The target is a helix-turn-helix domain-containing protein from the bacterial family Chitinophagaceae.

Target sequence: MVAADNIVVDFKEAFYGFMHAAVDDARLGPLHISLYAAILHFYSAQEEQGPLSVFGKHLMQYAKISSNNTYHRVIQELHRYGYIHYLPSYNPVLGSLVYLLKIQHT

The binder is an 86-residue minibinder with three helices.

Starting sequence: EKKKKYSKEEIEDLKEFFRRAFRELRRKLKRKYPDASNEEINARMRELARAFLSLINLLAGEEDEDDDAEYEELLAEFEEEDEEEQ

Folding the sequences together gives this model.
Amino acid sequence: MVAADNIVVDFKEAFYGFMHAAVDDARLGPLHISLYAAILHFYSAQEEQGPLSVFGKHLMQYAKISSNNTYHRVIQELHRYGYIHYLPSYNPVLGSLVYLLKIQHT
Amino acid sequence: EKKKKYSKEEIEDLKEFFRRAFRELRRKLKRKYPDASNEEINARMRELARAFLSLINLLAGEEDEDDDAEYEELLAEFEEEDEEEQ
């Protein structure tokens, strides 16, 4: 469950927070960065306000991740590390939901 | 038929915001890891720059290879700052 005041609705805020946290996060590699950029791309293309609704195959194509196992590991790591809130969909009619989170610095 | 979400002025403001953010991030990274080489620092900044400059250019409707030129300009700025910082 994601608290509403943790959700980023501003593209610049999401980008800024990710850059500041990711630059020195040794857990993140090029695929994590590429996948987050793909998420931002589809957020910018989505007309509706709210979480991104997207199929994993589209994120994989943009981020150039060819392996489903790699994609699931990377997106789950983004979720676990607090960069996104990810709600996967196993229904072929519905896309997965991705919320951009305010990223905490220590 | 949906092409752009941002005006030319908004794209220019976003680019300046990203350039300032990259500069700030590089300075913070050098402070956090004073033993890291400039090559290590720039490699990490390069990862971020490529992903987000490509995104900015897509938002502007400029989907070609201009990303490399913008990336190299940022790298040159980082190197100038290394030489001028005291």

The site is mostly helical, taking in target residues between F11 and D24, between P30 and E47, and Y62. All structures and outcomes here are computed, not measured: each effect comes from comparing predicted complexes. Every mutant is made from, and judged against, the best design so far, called the parent. The first parent is the starting design, which the model cannot confidently place on the target.

## Mutant 1: the second helix

For the L48→Y, A51→I mutant, predicted affinity falls relative to the parent. Both mutations add bulk to binder helix 2, one as a phenol ring and the other as a branched hydrocarbon. Neither design docks convincingly, so there are no reliable contacts to explain the drop. The starting design remains the parent.

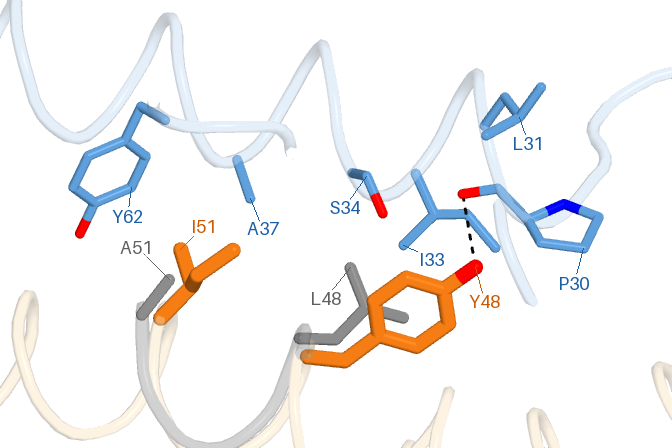
L48→Y and A51→I near target P30, I33 and A37, with the old binder laid onto the new pose; in close-ups, old side chains are gray, new ones orange and target residues blue. The close-ups each come from a single predicted structure, whose polar contacts are dashed; the discussion ignores those that don't recur across predictions.

## Mutant 2: neighboring phenylalanines

Following F17→I and F18→V, the modelled complex is less stable. Two aromatic rings on binder helix 1 give way to smaller, β-branched side chains, which generally suit a helix less well. That may contribute, but the binder's placement is still too uncertain to tell. Both mutations are dropped.

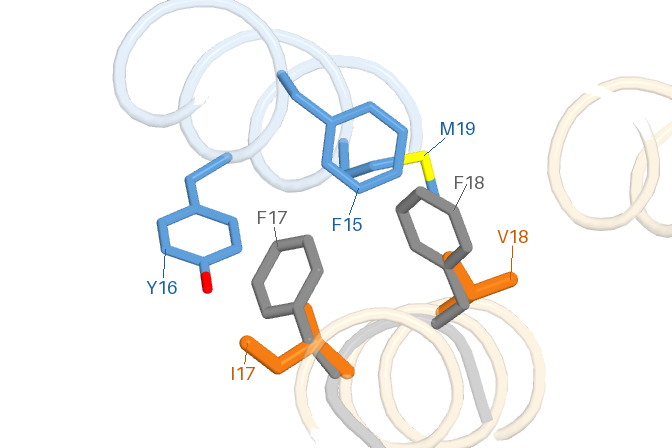
F17→I and F18→V near target F15, Y16 and M19, with the old binder laid onto the new pose.

## Mutant 3: along the first helix

The F17→L, F22→M, L25→I mutant is predicted to engage the target far more strongly than the parent does. A well-defined pose now appears. Binder L17 rests against target K12, F15 and Y16, binder M22 meets target M19, and binder I25 covers target M19, H20 and V23.

The mutated positions lie about one helical turn apart, forming a nonpolar stripe. Replacing two rigid rings with more adaptable side chains plausibly lets this stripe settle against the target's helix, although no single mutation can take the credit. All three are carried forward in the new parent.

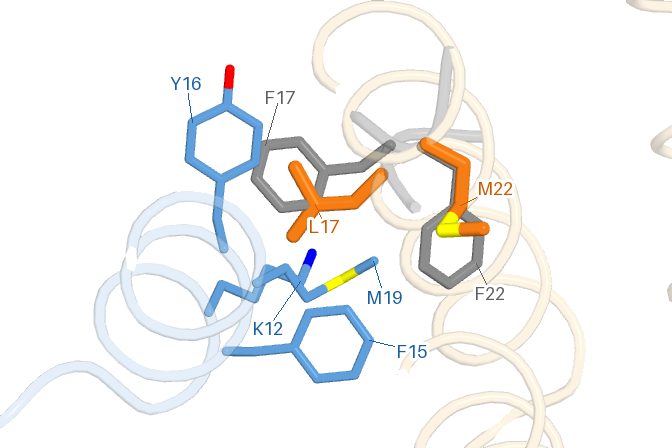
F17→L and F22→M with target K12, F15, Y16 and M19.

## Mutant 4: the N-terminal loop

With E1→N and Y6→H, the predicted binding outlook is positive. Binder position 1 makes no lasting contact either way. At binder position 6, tyrosine lies against target S44, whereas histidine only grazes it. These contacts do not explain the gain, but both mutations pass into the new parent.

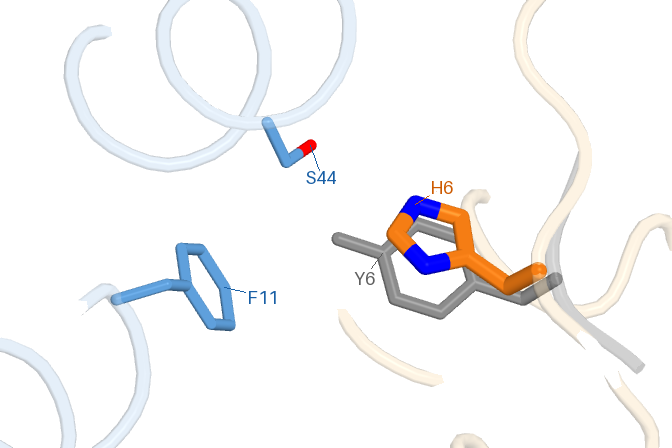
Y6→H with target F11 and S44.

## Mutant 5: opposite ends of the chain

With K2→N and E80→A, the parent's predicted affinity is retained. Binder position 2 trades a glancing contact with target E47 for equally faint ones with target H41 and A45. Position 80, on binder helix 3, has no steady partner before or after. Little changes at the interface, and the parent stays.

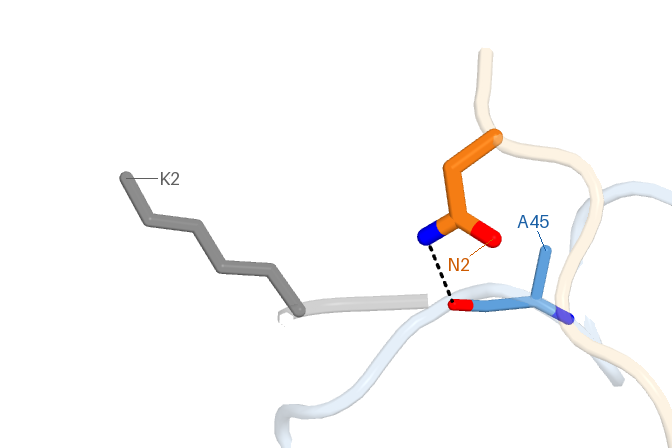
K2→N near target A45, with the old binder laid onto the new pose.

## Mutant 6: a lysine and a ring

Together, K28→V and F52→Y appear highly detrimental to predicted binding. Binder K28 forms a salt bridge with target D24, which the short, uncharged valine cannot replace. Binder F52 nestles among target F15, F18, M19 and L40. Tyrosine adds a hydrogen bond to the backbone of target F15 but loses target F18.

A hydroxyl is costly to bury among nonpolar residues, so even a new hydrogen bond may not pay for it. The missing salt bridge could equally be responsible. Neither mutation is kept.

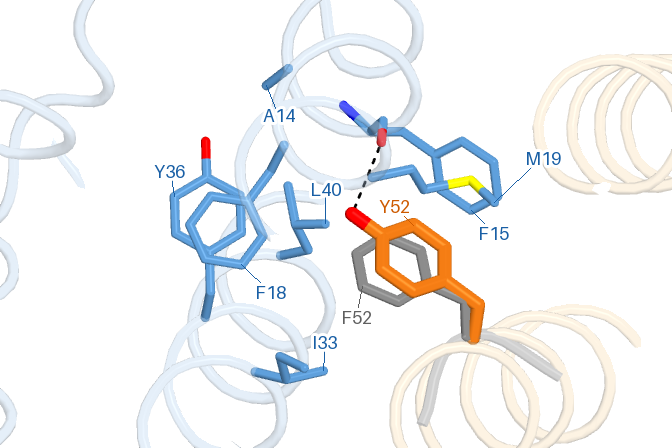
F52→Y among target F15, F18, M19 and L40.

## Mutant 7: three loop positions

For the K2→N, K3→M, H6→Y mutant, predicted affinity stays level. Binder K2 and K3 only brush target E47. In their place, N2 skims target A45 and M3 settles against target H41 and A45, while binder Y6 restores fuller contact with target S44. Closer contact does not by itself guarantee a better prediction, and the parent is unchanged.

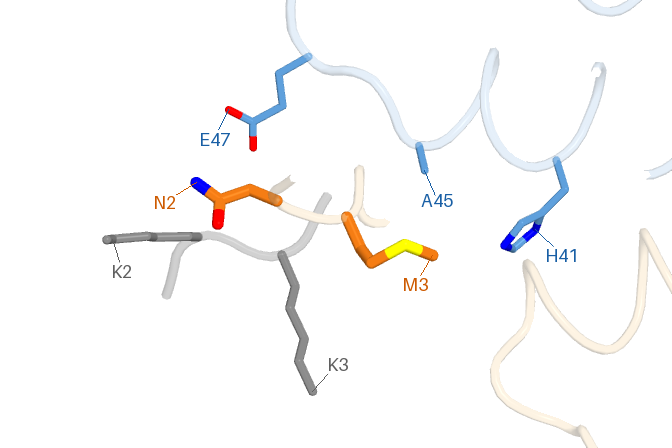
K2→N and K3→M near target H41, A45 and E47, with the old binder laid onto the new pose.

## Mutant 8: one larger, one smaller

Following A51→F and L58→A, the modelled complex is far less stable. In the parent, binder A51 lightly touches target I33 and A37, and binder L58 leans on target H41 and Y62. The mutant has no dependable pose. A ring may not fit where a methyl group already reaches the target, and alanine gives up most of leucine's surface. Both mutations are discarded.

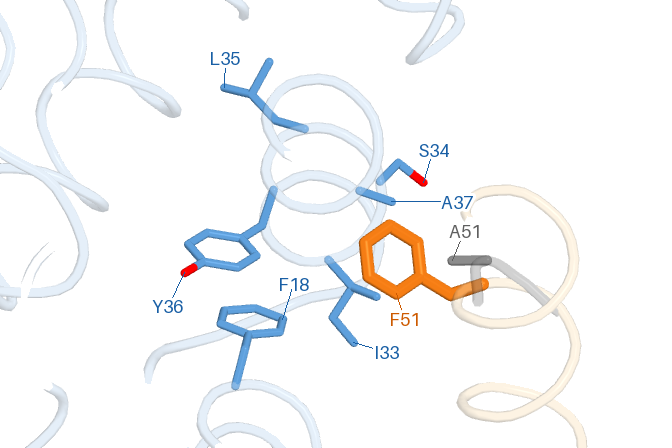
A51→F near target F18, I33 and A37, with the mutant laid onto the parent's pose.

## Mutant 9: two basic residues

The K4→P, R44→A mutant is predicted to engage the target much less strongly than the parent does. Binder K4 lies against target A45 and binder R44 just reaches target V23, but after mutation the docking becomes uncertain. Such modest contacts hardly explain so large a loss. Proline may restrict the loop's backbone, or arginine may support the binder's own fold. The parent stands.

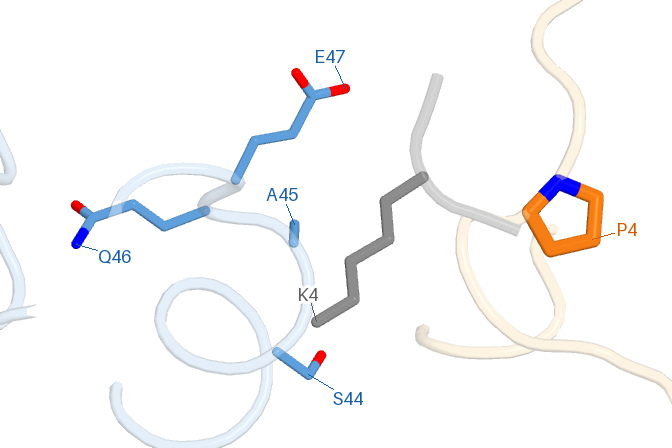
K4→P near target S44, A45 and E47, with the mutant laid onto the parent's pose.

## Mutant 10: across two helices

With A21→S, L55→Y and L58→V, the predicted binding outlook is strongly negative. Binder A21 contacts target Y16 and M19, whereas the more polar serine keeps only M19. Binder Y55 retains leucine's partners, target F15, L40 and H41, but the shorter V58 scarcely reaches target H41 and Y62. The unmutated binder I56 also loses target F15.

Tyrosine's bulk may be nudging the helix away, though its effect cannot be separated from the other two. None is carried forward.

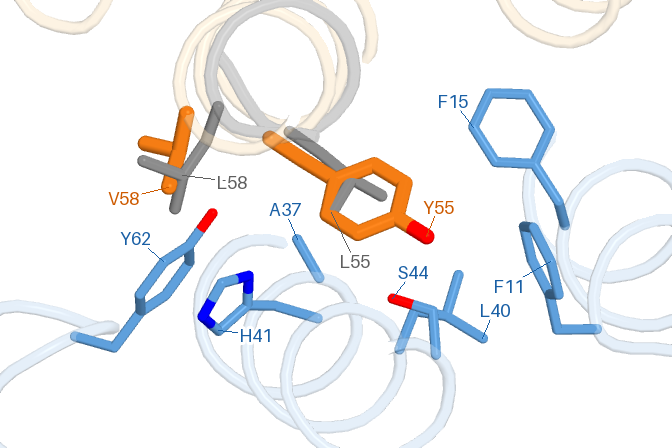
L55→Y and L58→V with target F15, L40, H41 and Y62.

## Mutant 11: a methionine and a leucine

With K3→M and R50→L, predicted affinity improves over the parent. Binder position 3 exchanges its faint contact with target E47 for packing against target H41 and A45, which suits a flexible, uncharged side chain. Binder position 50 has no steady target contact in either form.

It is tempting to credit methionine, but it made the same contacts in mutant 7 without a net gain. An indirect effect of R50→L is also possible. This mutant becomes the parent, with both mutations.

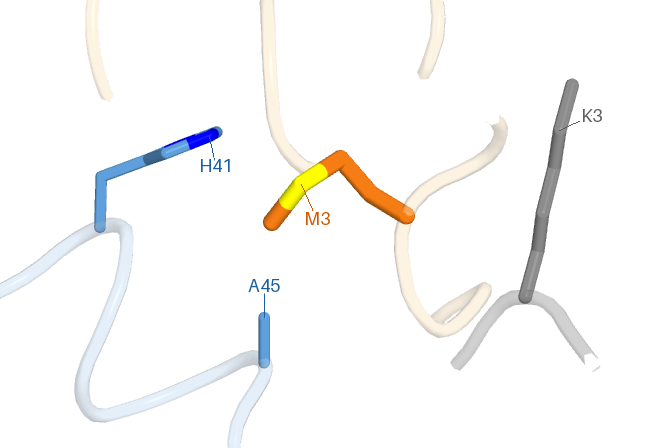
K3→M near target H41 and A45, with the old binder laid onto the new pose.

## Mutant 12: shorter side chains

The pair L17→A and E24→S appears very damaging to predicted binding. Binder L17 sits firmly against target K12, F15 and Y16, which alanine can only graze. Binder E24 hydrogen-bonds to target Y16 and H20; serine keeps its bond and packing with H20 but loses Y16. Binder L55 also slips off target F15. Both shortened side chains loosen their hold on target Y16, a likely part of the loss. The parent is kept.

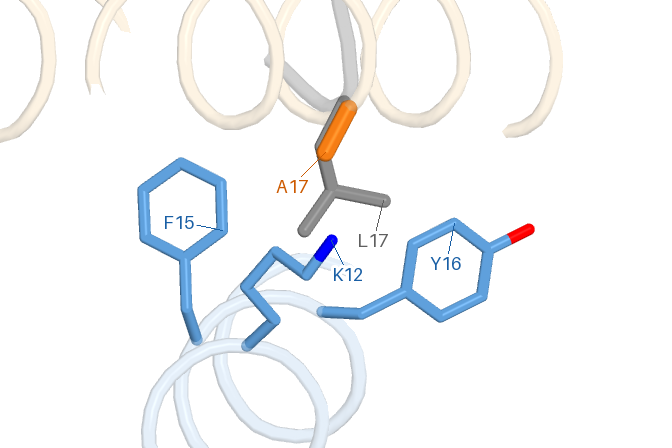
L17→A with target K12, F15 and Y16.

## Mutant 13: two leucines

For the L17→A, L55→Y mutant, predicted affinity falls steeply. In the parent, both binder leucines contact target F15, with L17 also covering target K12 and Y16, and L55 target L40 and H41. The mutant cannot be placed reliably. Each mutation has already appeared in a much poorer prediction, which suggests that the fit around target F15 is sensitive to size. Neither is adopted.

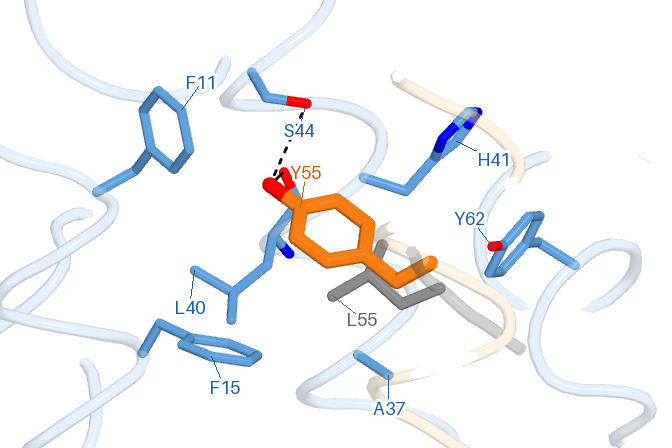
L55→Y with target F15, L40 and H41.

## Mutant 14: moving a lysine

Following K2→N and L58→K, the modelled complex is about equally stable. Binder position 2 has no persistent contact in either design. Binder L58, which in this parent rests only on target Y62, keeps that partner as lysine, probably because lysine's hydrocarbon stem can stand in for leucine. Binder K4 loses target A45 at no evident cost. The parent stays.

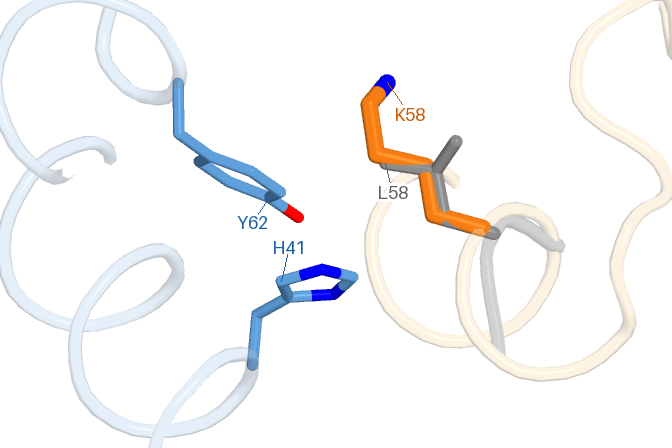
L58→K with target H41 and Y62.

## Mutant 15: positions 6 and 58

The H6→Y, L58→K mutant is predicted to engage the target about as strongly as the parent does. Either ring at binder position 6 now lies against target S44, and binder K58 again holds target Y62. Both positions seem to tolerate these swaps, with no advantage that would displace the parent.

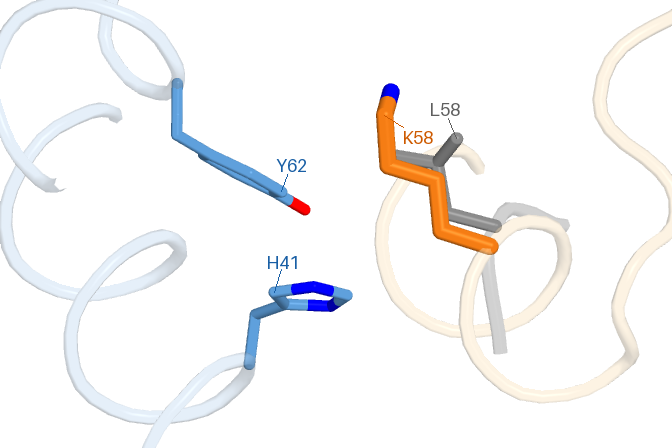
L58→K beside target H41 and Y62.

## Mutant 16: a tryptophan and a methionine

With L17→W and E47→M, the predicted binding outlook is sharply negative. Binder W17 keeps target K12 and Y16 but loses target F15. Binder position 47 contacts target P30 as either residue, and binder L59 gains target F11. The broad indole may fit poorly where leucine reaches all three partners, though E47→M could share the blame. Both are rejected.

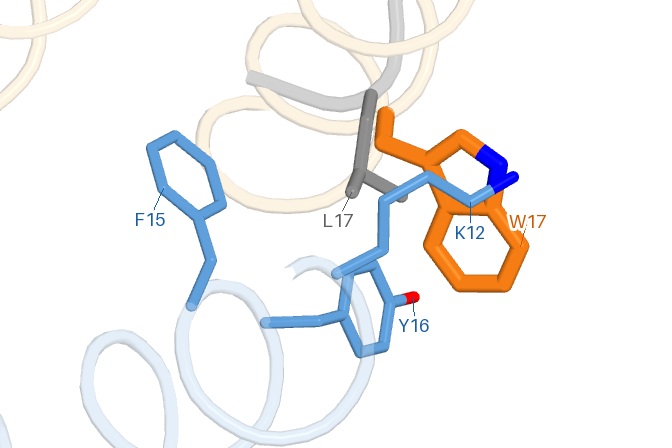
L17→W with target K12, F15 and Y16.

## Mutant 17: three nonpolar replacements

With D13→I, L29→M and A51→L, predicted affinity is greatly diminished. In the parent, binder D13 forms a salt bridge with target K12, L29 rests on target V23, and A51 brushes target I33 and A37. The mutant has no trustworthy pose. Isoleucine cannot pair with a charge, and leucine may crowd position 51, as isoleucine and phenylalanine may have done earlier. The parent remains.

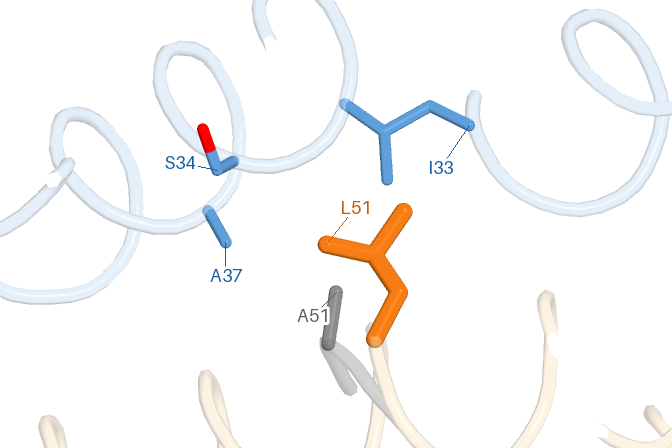
A51→L near target I33, S34 and A37, with the mutant laid onto the parent's pose.

## Mutant 18: two valines and a ring

The combination M3→V, F18→V and R20→F appears severely detrimental to predicted binding. In the parent, binder M3 contacts target H41 and A45, binder F18 presses against target F15 and M19, and binder R20 skims target Y16. The mutant's placement is uncertain. Valine is probably too short to replace the ring, echoing mutant 2, although F18→V is isolated in neither. All three are dropped.

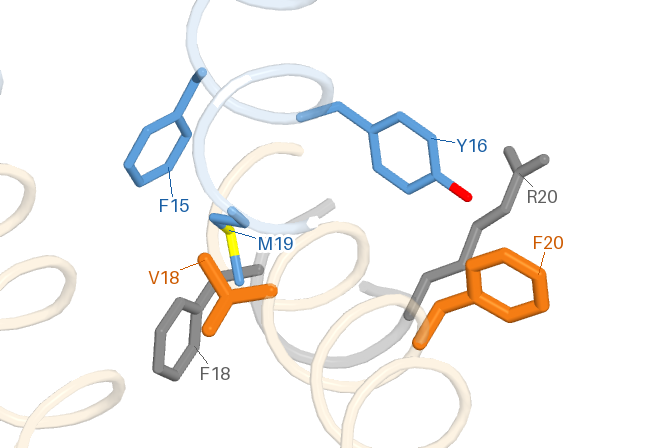
F18→V and R20→F with target F15, Y16 and M19.

## Mutant 19: two amides

For the K2→N, S54→Q mutant, predicted affinity stays level. Binder position 2 still lacks a steady partner, the longer Q54 just reaches target Y62, and binder K4 loses target A45. These seem to be minor changes at the interface's edge, and the parent is retained.

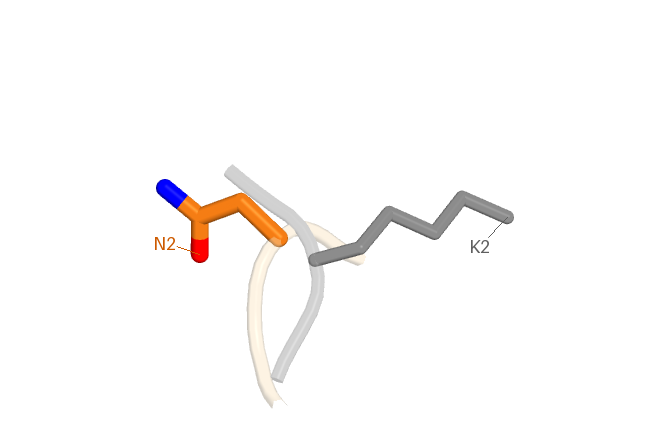
K2→N, with no target residue close enough to be drawn.

## What the target wants

The best design is mutant 11, carrying E1→N, K3→M, Y6→H, F17→L, F22→M, L25→I and R50→L. It has a confidently modelled interface and is predicted to bind far better than the starting design.

Final sequence: NKMKKHSKEEIEDLKELFRRAMREIRRKLKRKYPDASNEEINARMRELALAFLSLINLLAGEEDEDDDAEYEELLAEFEEEDEEEQ

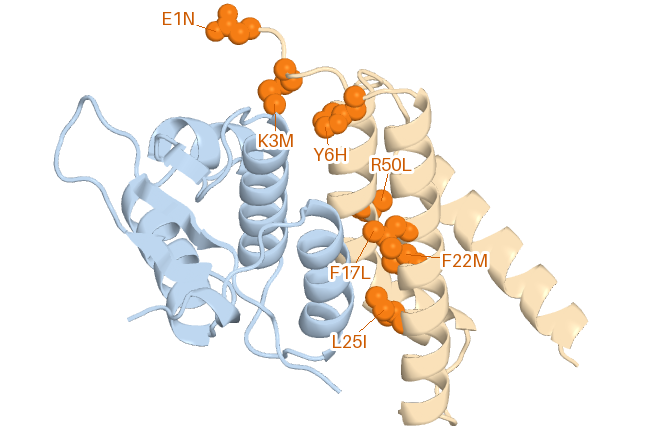
The whole final complex, with the target pale blue, the binder pale orange and side chains that differ from the start as orange spheres.

The predictions favor a closely fitted nonpolar face around target F15 and M19. Binder helix 1 supplies L14, L17, F18, A21, M22 and I25, with L29 extending to target V23. Helix 2 supplies L48, F52, L55 and I56. Size seems to matter as much as hydrophobicity: the favored designs have a medium-sized leucine at 17, phenylalanines at 18 and 52, leucine at 55 and small alanines at 21 and 51.

Around this face, they keep complementary polar partners: binder D13 for target K12, binder E24 for target Y16 and H20, and binder K28 and K32 for target D24. The edges allow more freedom, with lysine or asparagine at binder position 2, histidine or tyrosine at 6, and leucine or lysine at 58.

Because every mutant combines mutations, the warnings are provisional. The predictions favor avoiding much smaller or larger residues at binder position 17, valine at 18, bulk at 51, tyrosine at 52 or 55, short side chains at 58, proline at 4, and the loss of the bordering salt bridges.